The target is the DUF2442 domain-containing protein from Sphingomonas.

Target sequence: MLALEIIGEHEIYVWHVDGVAGRVKFEDGFFHGVFAHLKDSALFDEVDVVCGAVAWPGELDIAPDAMHDELAAHGEWILN

Starting antibody Fv, VH then VL, each chain numbered sequentially: VH: EVQLVESGGGVVQPGRSLRLSCAASGFTFSDSNMHWVRQAPGKGLEWVAVIQPVGNQSYYADSVKGRFTISRDNSKSTLYLQMNNLRAEDTAVYYCARKRERSSGGLVVLRFGFEYWGQGTLVTVSS VL: QSVLTQPPSVSAAPGQKVTISCSGSSSNIGSAYVSWYQQLPGTAPKLLIYDSSKRPSGIPDRFSGSKSGTSATLGITGLQTGDEADYYCGTFDDSLPGHVFGGGTKLTVL

Structures and outcomes alike are computed, not measured: whether a change strengthens, weakens or preserves binding is a computational judgement.

The first variant carries VH R102→F/R111→E, two changes in CDR-H3. Its predicted affinity is far lower than that of the baseline, here the starting design. In the baseline, the R102 side chain hydrogen-bonds to the backbone of the target's V47, while R111 packs against target I6 and forms a salt bridge with target D45. Neither replacement keeps a lasting contact, and the whole pose shifts. A likely reason is charge: glutamate cannot pair with an aspartate as arginine does. The two changes are not separated, and the baseline stands.

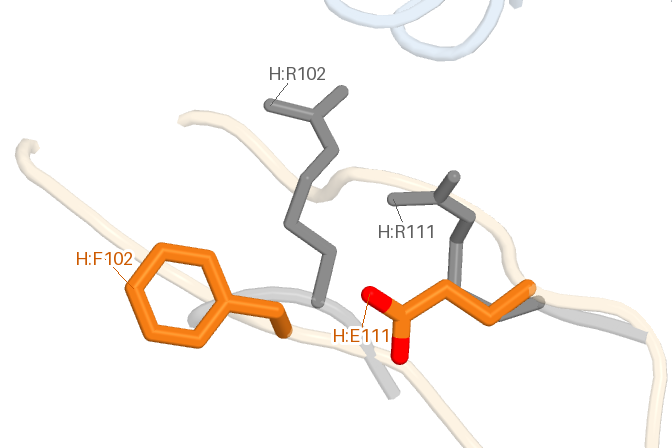
Close-up of VH R102→F/R111→E, with old side chains gray and new ones orange; no target residue (blue elsewhere) is close enough to be drawn. In every panel, a dashed line is a polar contact in that particular model; a bond that most other predictions lack is treated as absent in the text.

The next variant has one change, VL Y33→L in CDR-L1, and it ranks far lower than the baseline. Y33 lies along the target's I6, I7, G8 and E9, its backbone hydrogen-bonds with I7, and its side chain hydrogen-bonds to D45. With leucine, the model gives no reliable placement, so the new contacts cannot be read. Leucine is nonpolar and has neither the ring nor the hydroxyl of tyrosine, which plausibly accounts for the loss. Y33 stays.

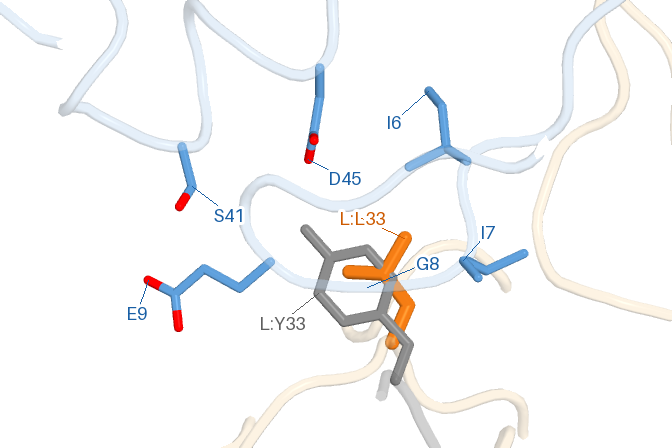
Close-up of VL Y33→L with target residues I6, I7, G8, E9, S41 and D45.

VH N33→W, in CDR-H1, is a much poorer predicted binder than the baseline. The asparagine hydrogen-bonds to target E5. The tryptophan gives that up and packs on target L2, A3 and W15 instead. Meanwhile, neighbors lose their places: Q52 no longer packs on W15, V54 leaves V17, and L107 leaves M1. The likely problem is size, with a large ring gaining contacts of its own at the expense of those around it. The baseline is unchanged.

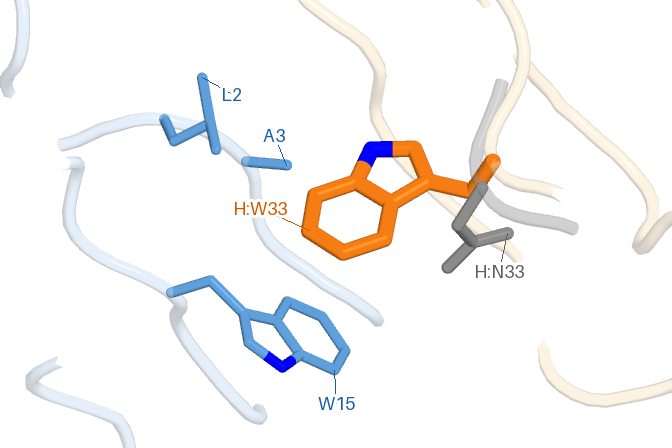
Close-up of VH N33→W with target residues L2, A3 and W15.

Three changes in CDR-H3 come together in VH R102→Y/V108→I/V109→Q, and predicted affinity falls sharply. In the baseline, R102 holds the backbone of target V47, V108 only grazes target L4, and V109 packs on target L4, I6 and D48. The variant's pose is too uncertain to show what replaces these contacts. One plausible factor is polarity, since glutamine is a poor match for the nonpolar side chains of L4 and I6, but the share of each change is unknown. None is carried forward.

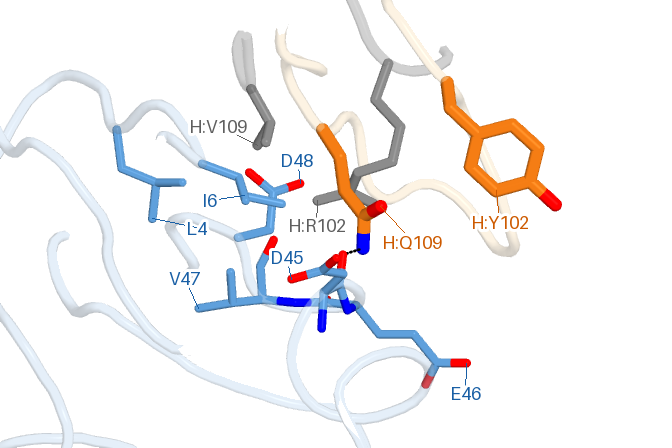
Close-up of VH R102→Y and V109→Q with target residues L4, I6, D45, E46, V47 and D48.

VL D94→S, in CDR-L3, underperforms the baseline in silico, by a plain rather than a large margin. D94 packs on target R23 and forms a salt bridge with it, but it also sits near target E11, which has the same negative charge. Serine makes no lasting contact, so an attraction and a repulsion disappear together. These contacts alone do not settle why the balance is unfavorable. The aspartate remains.

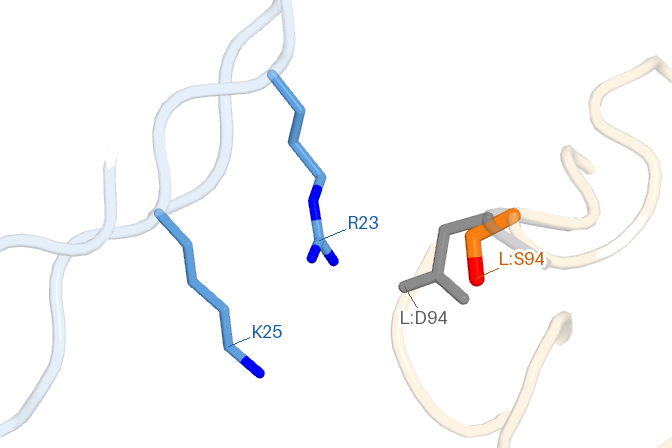
Close-up of VL D94→S with target residues R23 and K25.

VH Q57→I/L110→R pairs a change in CDR-H2 with one in CDR-H3, and the variant ranks lower than the baseline. Q57 begins with a side-chain hydrogen bond to the backbone of target G19; isoleucine instead packs on target M1, L2, A3, W15 and V17. L110 begins with backbone hydrogen bonds to target L4 and I6 and packing on E5; arginine has only a salt bridge with target D48. The pose shifts, and R102 loses its hold on V47. The new contacts may not repay the lost hydrogen bonds, though the pair cannot be split. The baseline still stands.

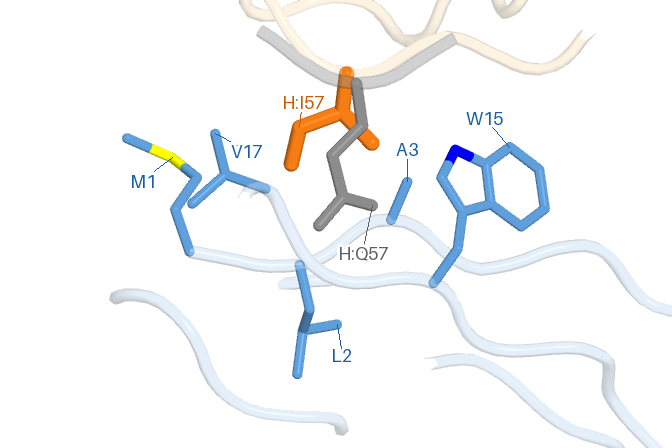
Close-up of VH Q57→I with target residues M1, L2, A3, W15 and V17.

With VH Q52→N/P53→H/L110→I, predicted affinity is higher than the baseline's. N52 packs on target W15, as Q52 did. P53 also packed there, whereas H53 only brushes target M1 and A3. I110 keeps the backbone hydrogen bonds to L4 and I6 and the packing on E5. Around them, Q57 and Y59 now pack on W15 and N56 hydrogen-bonds to the backbone of V17, while the R111–D45 salt bridge is lost. Fuller cover of the large aromatic W15 may help, but no single change can claim the gain. All three carry forward into a new baseline.

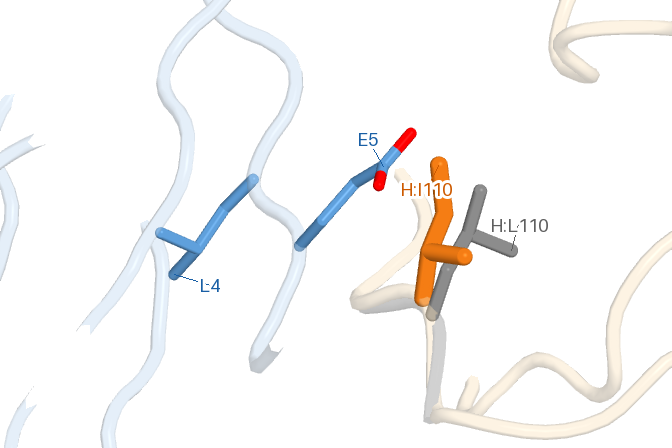
Close-up of VH L110→I with target residues L4 and E5.

VH I110→L/VL Y33→R is then a far poorer predicted binder than this new baseline. I110 contributes its backbone hydrogen bonds to L4 and I6, and Y33 its broad packing on target I6 to E9 and its link to D45. The model cannot place the altered residues with confidence. Arginine lacks tyrosine's aromatic ring, and because Y33→L was also much poorer on its own, loss of the tyrosine is the likelier cause, though this pair does not prove it. Neither change is kept.

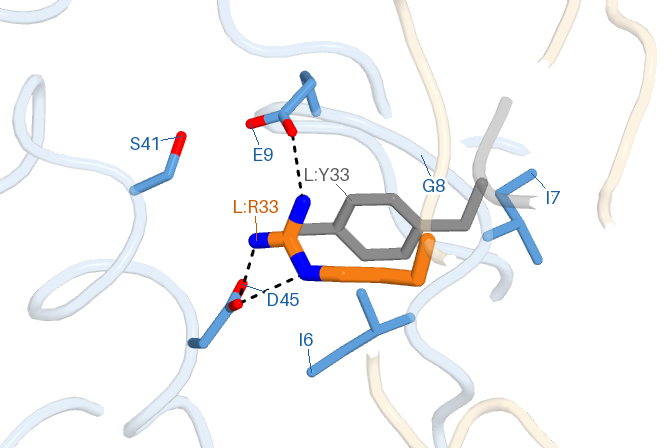
Close-up of VL Y33→R with target residues I6, I7, G8, E9, S41 and D45.

VH D31→L/N33→Y/VL S31→T changes CDR-H1 twice and CDR-L1 once; predicted affinity drops steeply. Beforehand, D31 has no lasting contact, N33 grazes target W15, and S31 grazes target G8, E9 and E11. Afterwards, L31 packs on target M1, Y33 packs on W15, and T31 still touches G8 and E9 lightly. The listed contacts look richer, so they do not explain the fall. The baseline is retained.

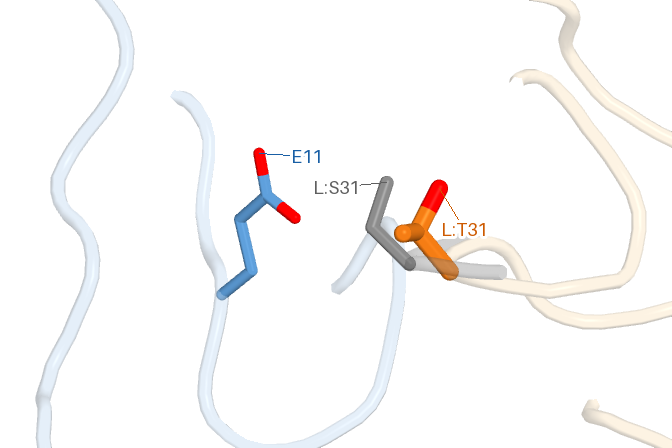
Close-up of VL S31→T with target residue E11.

VH L107→G, a single change in CDR-H3, outperforms the baseline in silico. L107 packs on target M1 and V49; glycine, with no side chain, merely brushes M1. Elsewhere, R111 regains its salt bridge with target D45. Removing the bulk of leucine may let the loop settle so that these opposite charges meet, which could outweigh the lost packing. G107 joins the baseline.

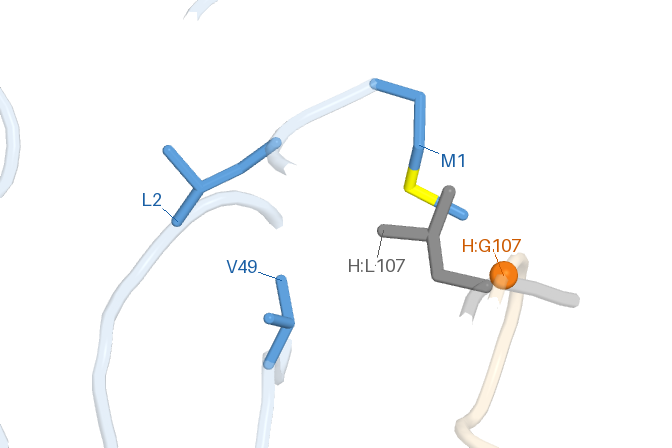
Close-up of VH L107→G with target residues M1, L2 and V49.

VH G107→L/V109→M restores the leucine and alters a neighbor in the same loop. It ranks far below the baseline. G107 has only its light touch on M1, while V109 packs on target L4, I6 and D48. No dependable pose emerges, so the contacts offer no explanation, and the pair leaves open which change does the harm. Both are dropped.

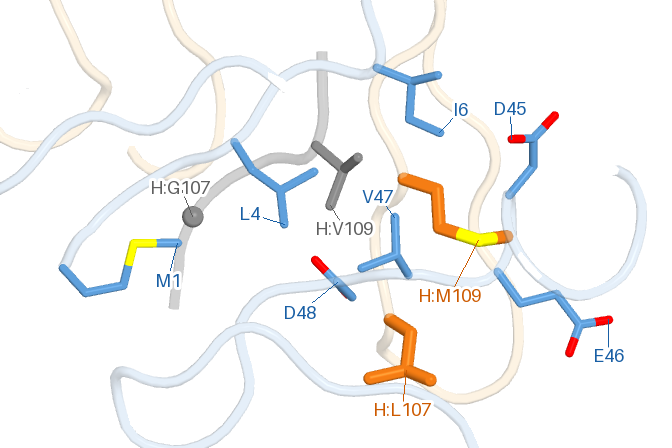
Close-up of VH G107→L/V109→M with target residues M1, L4, I6, D45, E46, V47 and D48.

VH V109→M on its own isolates one of those changes, and predicted affinity is again much lower. Methionine still packs on target L4 and D48 but loses I6. R102 gains a salt bridge with D48, yet gives up its hydrogen bonds to the backbones of D45 and V47. Methionine is nonpolar like valine but longer, so size is the likelier fault. V109 stays in the baseline.

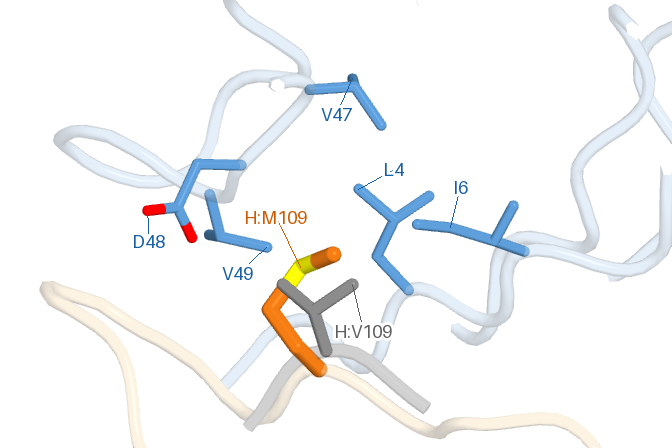
Close-up of VH V109→M with target residues L4, I6, V47, D48 and V49.

VH N52→I/VL A32→L joins a change in CDR-H2 to one in CDR-L1, and the variant is a better predicted binder than the baseline. I52 packs on target W15, as N52 did. L32 packs on target I7, which A32 only grazed. Nearby, H53 now packs on A3, and V54 on L2 and A3. Some contacts go: N56 loses the backbone of V17, Y59 its hydrogen bond to Y13, and F112 its packing on I7. Larger nonpolar side chains plausibly suit this nonpolar surface, though the credit is shared. Both changes enter the baseline.

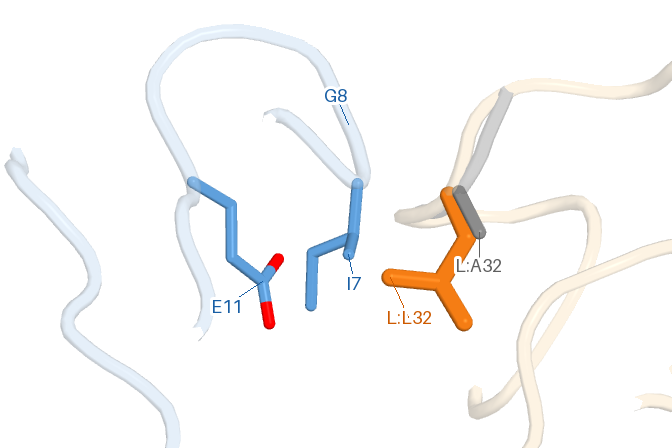
Close-up of VL A32→L with target residues I7, G8 and E11.

VL D94→P returns to CDR-L3, and predicted affinity holds about level with the baseline. D94 has its salt bridge with target R23 and its unfavorable closeness to E11. Proline gives up both and only brushes target Y13 and R23. Losing the repulsion may offset losing the attraction, but serine lost both too and ranked lower, against an earlier baseline, so charge is not the whole story. With no gain, D94 is kept.

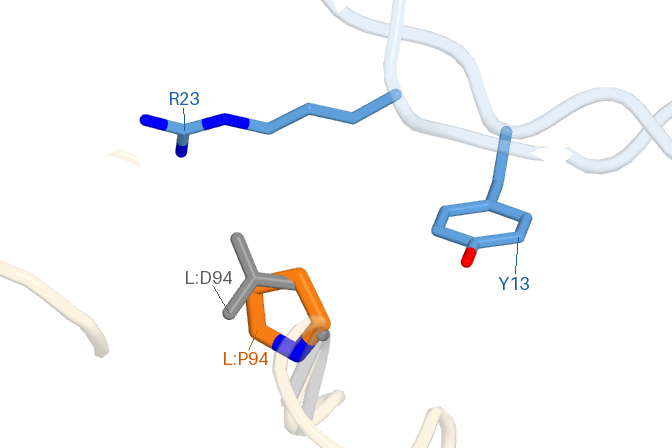
Close-up of VL D94→P with target residues Y13 and R23.

VH I52→L/K99→R combines CDR-H2 and CDR-H3, and it ranks far lower than the baseline. L52 still packs on W15. R99 keeps the salt bridge with target E5 but loses the packing K99 had there. V54 also loses L2 and W15, and Q57 loses W15. Both changes preserve the general character of the side chain, so shape may matter here, but which one does the damage is unresolved. The baseline does not move.

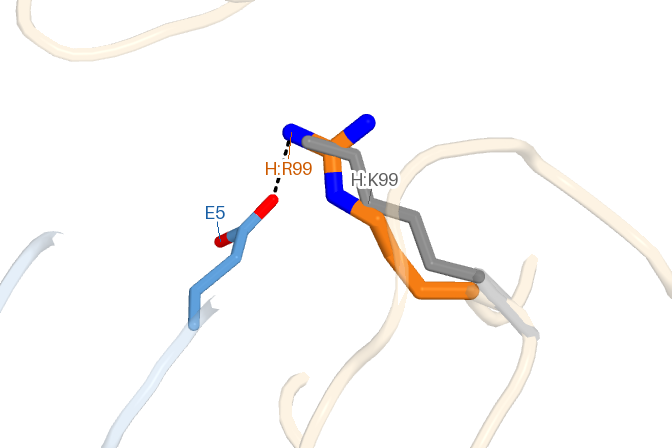
Close-up of VH K99→R with target residue E5.

The overall best design therefore carries VH Q52→I/P53→H/L107→G/L110→I and VL A32→L, and its predicted affinity is far higher than that of the starting design.

Best design, VH then VL: VH: EVQLVESGGGVVQPGRSLRLSCAASGFTFSDSNMHWVRQAPGKGLEWVAVIIHVGNQSYYADSVKGRFTISRDNSKSTLYLQMNNLRAEDTAVYYCARKRERSSGGGVVIRFGFEYWGQGTLVTVSS VL: QSVLTQPPSVSAAPGQKVTISCSGSSSNIGSLYVSWYQQLPGTAPKLLIYDSSKRPSGIPDRFSGSKSGTSATLGITGLQTGDEADYYCGTFDDSLPGHVFGGGTKLTVL

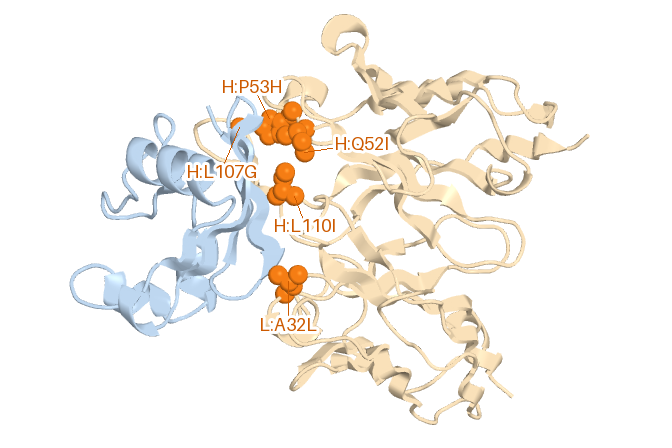
The whole complex of the best design, with the target pale blue, the binder pale orange and the side chains that differ from the start shown as orange spheres.

For this target, the predictions favor a binder that joins nonpolar packing to well-placed positive charge. In VH, position 109 needs a compact nonpolar side chain against target L4 and I6: valine serves, and methionine alone is much poorer. Position 110 suits isoleucine, whose backbone pairs with L4 and I6. K99, R102 and R111 face the acidic E5, D45 and E46, so basic side chains fit there, though their replacements were tested only in combination. Glycine is favored over leucine at 107. Around target W15, isoleucine at 52 works alongside V54, Q57 and Y59, but its own share is unproven.

In VL, Y33 is the clearest requirement, combining an aromatic ring with hydrogen bonding. Leucine at 32 appears useful against I7, again with shared credit. Position 94 accepts aspartate or proline about equally, while serine looks poorer. What the predictions advise against is tryptophan at VH 33, a longer side chain at VH 109, the loss of VL Y33 and, more tentatively, acidic side chains facing the target's own acids.